Client: The target is a DUF7344 domain-containing protein from Halobacteriales. Where does my 71-residue minibinder sit on it?

Target: MSDVSLDSTDGRSGTDSPDAAPPVTPDTAFAALADQRRRIVATALREHTGDTMAIEALVDYVVSQGAPSGSTRRHAHTSIADVELPKLDDWSLVEYDSARKTVRYVASPLVEGLLAQITEHDDR

Starting binder: SRLRREVERLFEEAVRRNPKFRPVARIFHRRLREARRRRGLDDDEDDEDDDEIRDILFVGRVMIKYLLKNA

Predicted structure:
């Protein structure tokens, strides 16, 4: 029943809502998810049960997922706060408030579907 | 690289069956090619040990399978 308009992959500008962010394109979803750390970050944010997640909690989660050996929590924090969250924000996948040190997941039909599939059947 | 061939075949077959998947296939191929170029890999060099290339192959496979299920 929920046939989201995936056929709009001809995808120039299919939606004209004045204040809504444009839908996440396949190109943006690919860019965002073709990095293991960003997938862990996105998964944490998607599974978070509150409105926003504190960056400190996000960093703790990422470290707990077996961050690369030799990587410190400080390196993870710097990468997430200064590289990954700004990129995800530019792609409109999150709303990152660096001053408040919080982040909110922005649901998108395509990214939601990909993340769900990754967490369900990723046997790598 | 068996994984790379597998994913490339999935995209080729999907596009053959339905041209609407061509834009996604182009995205996958461009990103894979760019990643290989940044690493200086020749066409035949093994790329499965590279994290970025592995991530591109992983997402490519997930993406095309997801889109085929929901087409």
């Amino acid at each position: 029943m929920s046939d989201v308009s995936l056929d709009s992959t001809d995808g120039r500008s299919g939606t004209d809502s004045p204040d809504a962010a444009p839908p996440v394109t396949p190109d943006t979803a690919f860019a965002a998810l073709a990095d293991q750390r960003r997938r862990i970050v996105a998964t944490a944010l998607r599974e978070h049960t509150g409105d926003t997640m504190a960056i400190e909690a996000l960093v703790d989660y990422v470290v707990s997922q077996g961050a690369p050996s030799g990587s410190t929590r400080r390196h993870a924090h710097t990468s997430i706060a200064d590289v990954e969250l700004p990129k995800l924000d530019d792609w409109s996948l999150v709303e990152y408030d660096s001053a408040r040190k919080t982040v909110r997941y922005v649901a998108s039909p395509l990214v939601e579907g990909l993340l769900a599939q990754i967490t369900e059947h990723d046997d790598r | 690289s068996r994984l790379r061939r597998e994913v490339e075949r999935l995209f080729e077959e999907a596009v053959r069956r339905n041209p609407k998947f061509r834009p996604v296939a182009r995205i996958f191929h461009r990103r894979l090619r760019e990643a290989r170029r940044r690493r200086g890999l020749d066409d035949d060099e093994d790329d499965e040990d590279d994290d970025e290339i592995r991530d591109i192959l992983f997402v490519g496979r997930v993406m095309i399978k997801y889109l085929l299920k929901n087409a």

Consultant: On a mostly helical surface, where target F30, L33, L110, L114 and I118 form a hydrophobic patch bordered by charged D27, D35 and R39. The binder meets it with helices 2 and 3. All structures here are modelled, and their binding effects are predicted rather than measured. Each trial mutates the incumbent, the best binder so far.

Client: Would you keep the V24I, I27F, L57I variant or drop it?

Consultant: Drop it; predicted binding suffers badly. Binder V24 and I27 originally lean against target P26, with I27 also reaching D27 and F30, while binder L57 has no consistent partner. The variant cannot be placed reliably. Crowding is plausible, but no single mutation can be blamed.

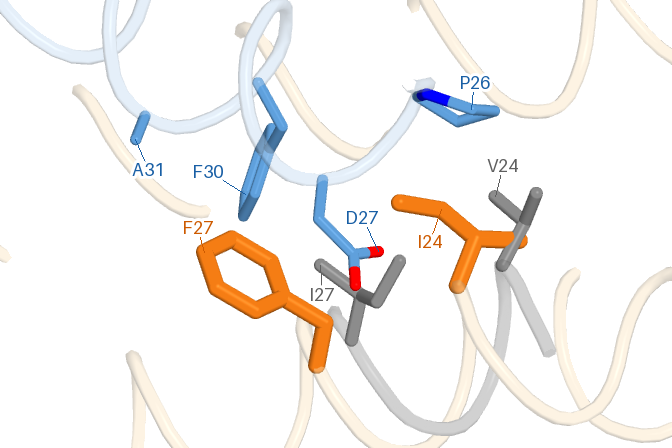
V24I and I27F, with old side chains gray, new ones orange, and target P26, D27, F30 and A31 blue. Each close-up shows one of several predicted models, with close polar atoms joined by dashes; some don't hold up in repeat predictions, and the text doesn't count them.

Client: With D55S, L57F and F58L, is binding tightened or loosened?

Consultant: Greatly loosened, by the predictions. Binder D55's salt bridge to target R39 becomes a hydrogen bond from serine. Binder F58 rests against target R39, I118 and R124, whereas leucine only grazes H121. Position 57 stays off the interface, so the other two mutations are likelier causes.

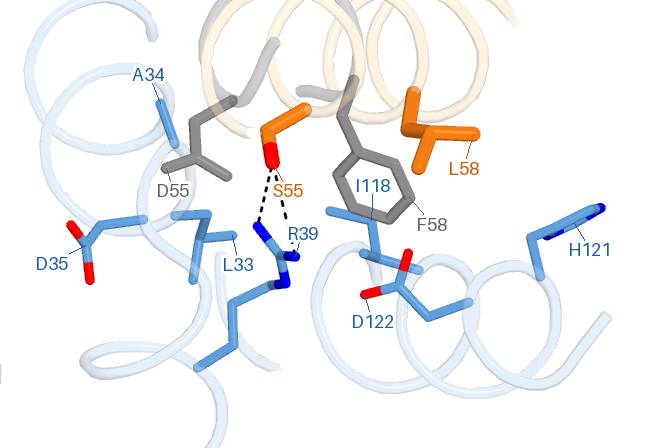
D55S and F58L near target A34, R39, I118 and H121.

Client: Is K69P predicted to be the better binder?

Consultant: No, predicted far worse. Binder K69 only brushes target Q117, and losing that explains little. Proline lacks the backbone hydrogen-bond donor a helix uses, so it may distort the end of helix 3.

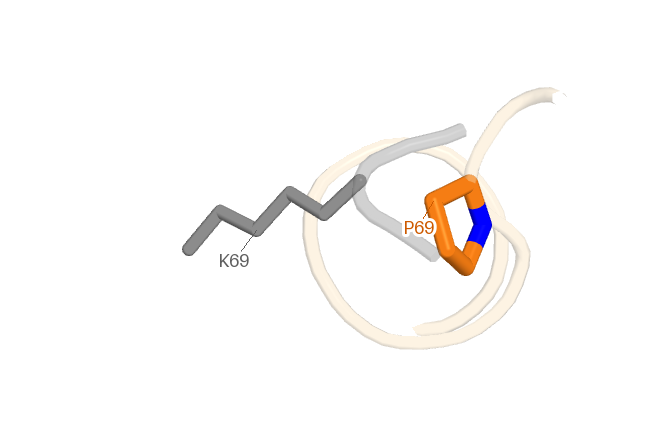
K69P, with the old binder overlaid on the new pose.

Client: Should K65V be considered a gain-of-binding variant?

Consultant: No, it is computed to be about neutral. Lysine and valine both just skim target Q117, suggesting that this position contributes little.

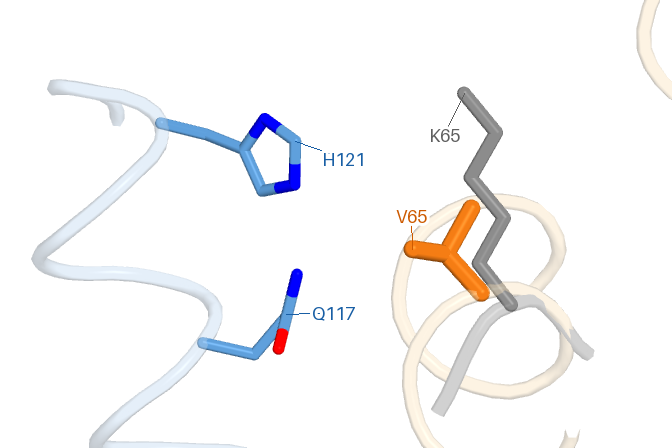
K65V beside target Q117 and H121.

Client: Would you keep R30V or drop it?

Consultant: Either way; predicted binding hardly shifts, so the incumbent stays. Valine gives up binder R30's salt bridge to target D27. That bridge seems dispensable, perhaps because binder R31 also pairs with the same aspartate.

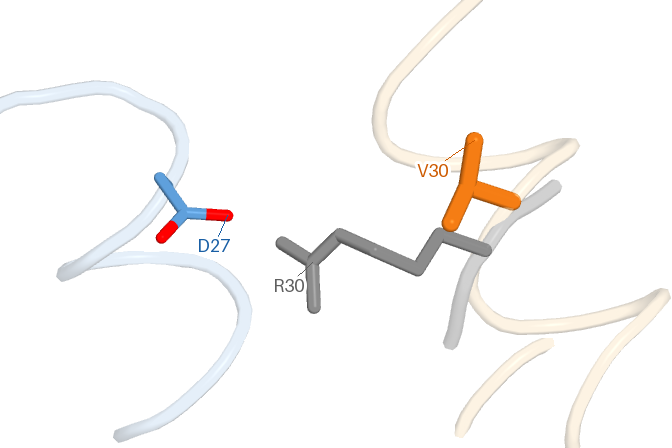
R30V beside target D27.

Client: Does I27R tighten or loosen binding?

Consultant: It loosens it, in the model. Arginine gains a salt bridge to target D27 and contact with A31, but leaves P26, and binder R30 and R31 both lose their bridges to that aspartate. It seems to compete with its neighbours while sacrificing useful hydrophobic contact.

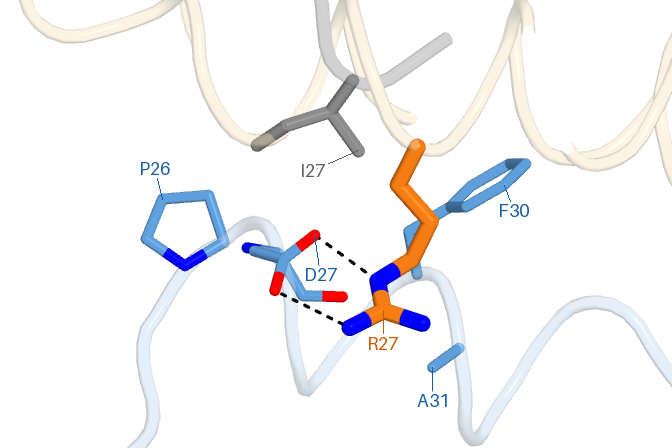
I27R among target P26, D27, F30 and A31.

Client: Is R31H predicted to bind better?

Consultant: No, predicted comparable, so it is not adopted here. Histidine trades the salt bridge to target D27 for a hydrogen bond and still lies against F30 and A31, apparently an even exchange.

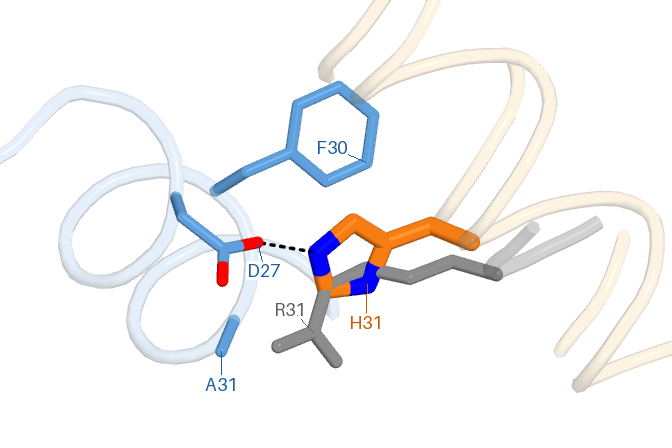
R31H beside target D27, F30 and A31.

Client: Does Y66R count as a gain of binding?

Consultant: No, the predicted loss is large. Binder Y66 covers target L110, G113 and L114; with arginine, no dependable bound arrangement emerges. Glycine leaves a shallow hollow between those leucines, which probably suits a flat ring better than a flexible, charged chain.

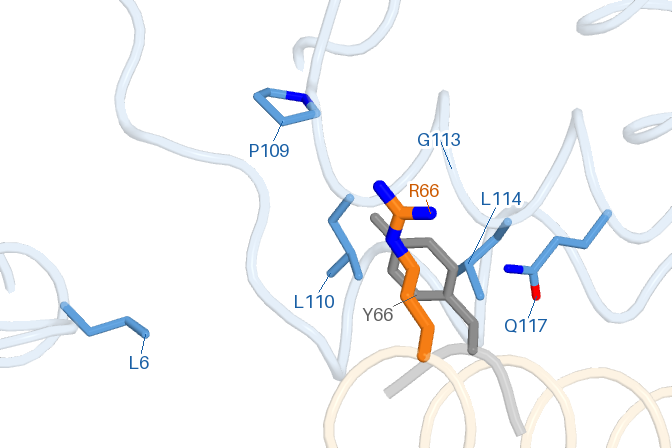
Y66R near target L110, G113 and L114.

Client: Keep V59L or drop it?

Consultant: Keep it; predicted binding improves, making this the incumbent. Leucine touches the same target residues as valine, F30, L33 and A34, while binder M63 gains contact with target L110. The extra carbon probably fills the hydrophobic patch better, and leucine also favors helices more than valine does.

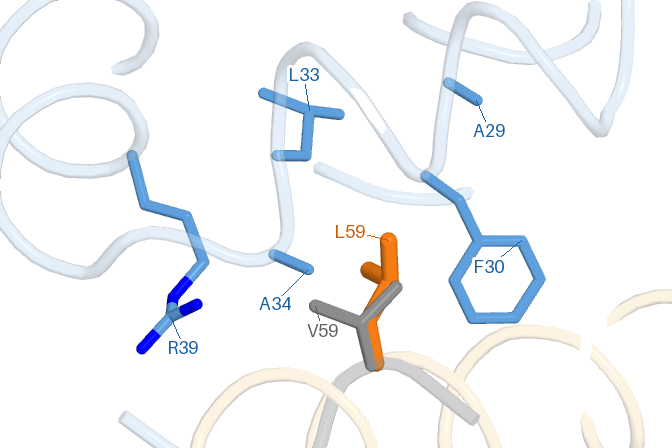
V59L among target F30, L33 and A34.

Client: With L3R, R31H and L67H, is binding tighter or looser?

Consultant: Looser, by the look of the predictions. Binder positions 3 and 67 have no lasting target contact before or after, and H31 again hydrogen-bonds to target D27. Some contacts form elsewhere, but binder V24 and M63 lose target P26, and M63 also loses target L110. Since R31H alone is neutral on the starting design, replacing the leucines may unsettle the binder's fold.

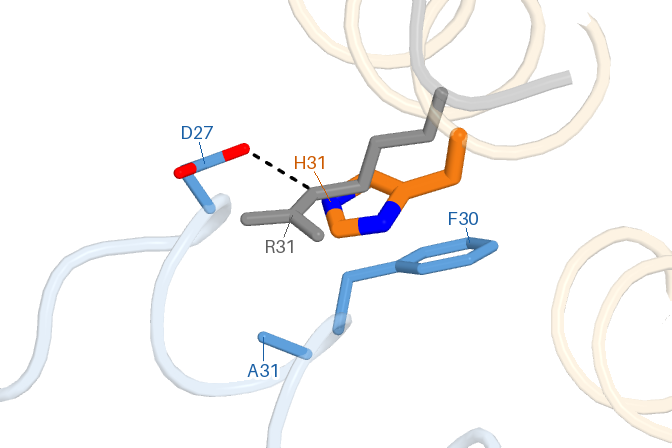
R31H with target D27, F30 and A31.

Client: Is the R31H, I56Q, V62A variant predicted to be the better binder?

Consultant: No, predicted much worse. Binder V62 nestles against target L114, Q117 and I118, which alanine scarcely reaches, and binder F58 loses target R39. Position 56 stays marginal, and H31 hydrogen-bonds to target D27. A gap at binder position 62 is a reasonable suspect, though not isolated.

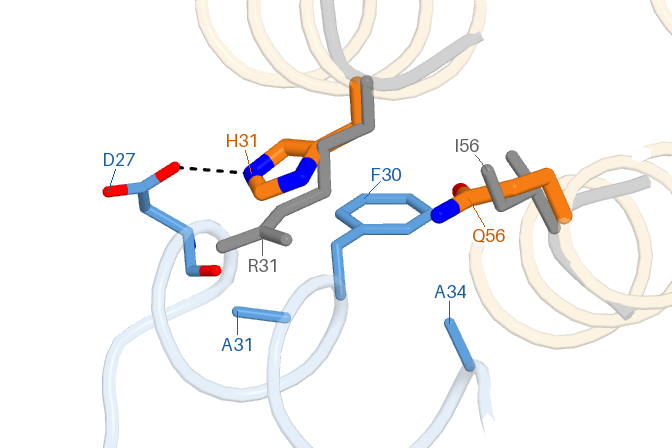
R31H and I56Q near target D27, F30, A31 and A34, with the old binder overlaid on the new pose.

Client: Should V24W, I27A and Y66N together be considered a gain?

Consultant: No, modelled binding falls sharply. Tryptophan adds contact with target L110, and alanine retains isoleucine's partners, but asparagine only skims the surface that binder Y66 covers. Binder R31 also loses its salt bridge, and M63 loses target P26 and L110. Removing the ring may matter, as Y66R suggests, but the effects are entangled.

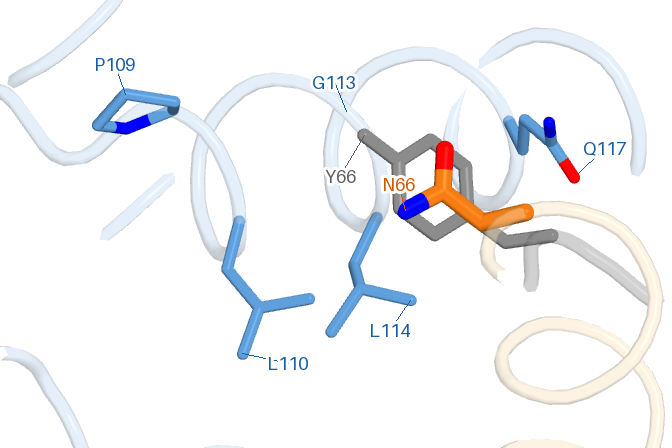
Y66N near target L110, G113, L114 and Q117.

Client: Would you keep F58M, Y66R and K69R?

Consultant: Drop them; expected binding suffers severely. Both rings that meet target R39, I118 and the L110 patch are gone, while binder K69 has no regular contact to lose. The variant's placement is uncertain, and Y66R might suffice to explain that.

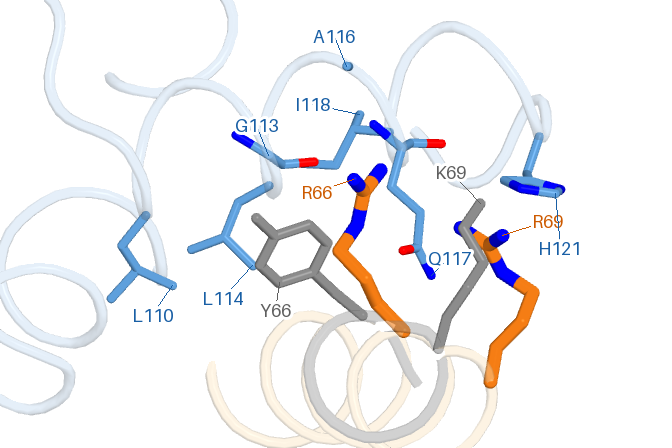
Y66R and K69R near target L110, L114, Q117 and H121, with the variant overlaid on the earlier pose.

Client: With F58L alone, is binding tightened or loosened?

Consultant: Loosened a great deal, the model suggests. Binder F58 lies against target R39 and I118, and with leucine no convincing complex emerges. Hydrophobicity alone seems insufficient: a broad ring can probably span both the arginine and the isoleucine where leucine cannot.

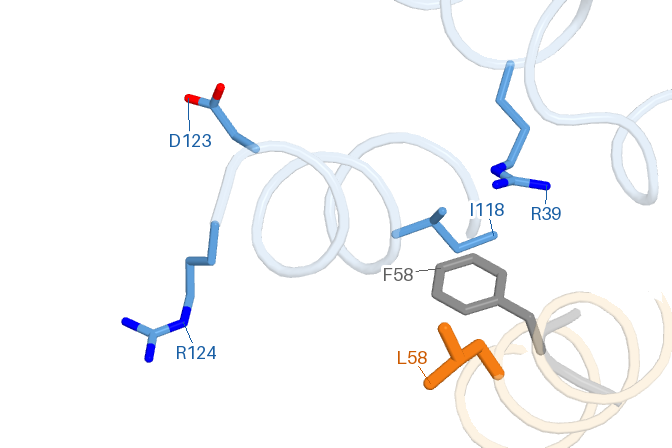
F58L near target R39, I118 and R124.

Client: Is K69R predicted to bind better?

Consultant: No, predicted comparable, so the incumbent stands. Arginine adds a glancing touch on target H121, while binder V62 loses target L114 and gains a backbone hydrogen bond to Q117. This tolerance suggests that K69P's problem lies with proline itself.

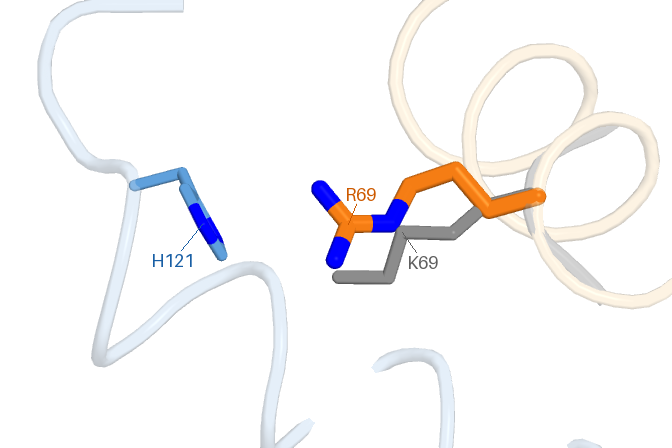
K69R beside target H121.

Client: Should E8V, R31H and I56V be considered a gain-of-binding combination?

Consultant: Yes, it gains predicted binding and becomes the incumbent. Binder position 8 stays off the target, position 56 still only brushes target F30 and A34, and histidine replaces the salt bridge to D27 with a hydrogen bond. Binder V24 loses target P26. These contacts don't explain the gain, and no single mutation earns the credit.

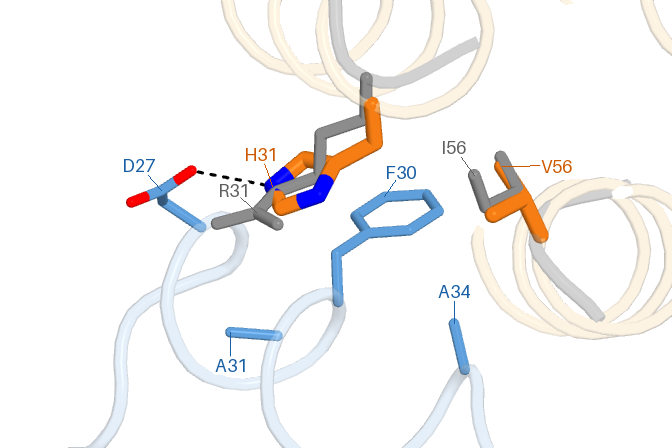
R31H and I56V near target D27, F30, A31 and A34.

Client: Which design is best overall?

Consultant: The one carrying E8V, R31H, I56V and V59L. It is predicted to bind far better than the start, with a confidently modelled interface.

Its sequence: SRLRREVVRLFEEAVRRNPKFRPVARIFHRHLREARRRRGLDDDEDDEDDDEIRDVLFLGRVMIKYLLKNA

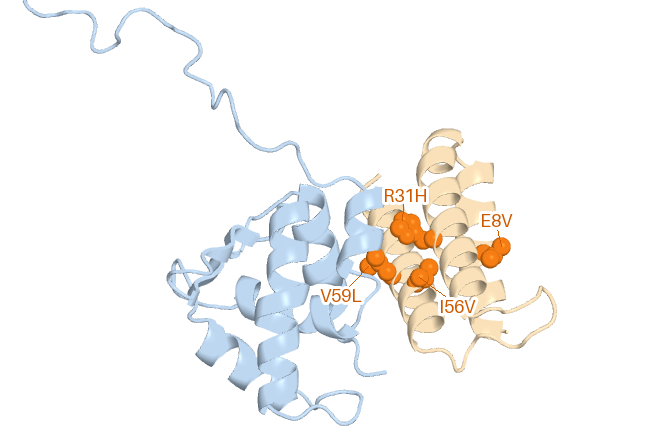
The final complex, target pale blue and binder pale orange, with side chains changed from the start as orange spheres.

Client: What does this target want from a binder?

Consultant: The predictions favor a hydrophobic face on helix 3 with an aromatic ring near each end: binder F58 against target R39 and I118, and binder Y66 over target L110, G113 and L114. Between them, leucine beats valine at position 59, beside target F30, L33 and A34. Binder V62 and M63 complete that face, and D55 pairs with target R39, though none of these three is tested alone.

On helix 2, they favor hydrophobic I27, which joins F28 against target F30. Nearby charges are more forgiving: binder R30 or R31 can each surrender its bridge to target D27. Avoid arginine at binder position 27, proline at 69 and losing either ring at 58 or 66. Be cautious about shrinking V62 or making leucines outside the interface polar.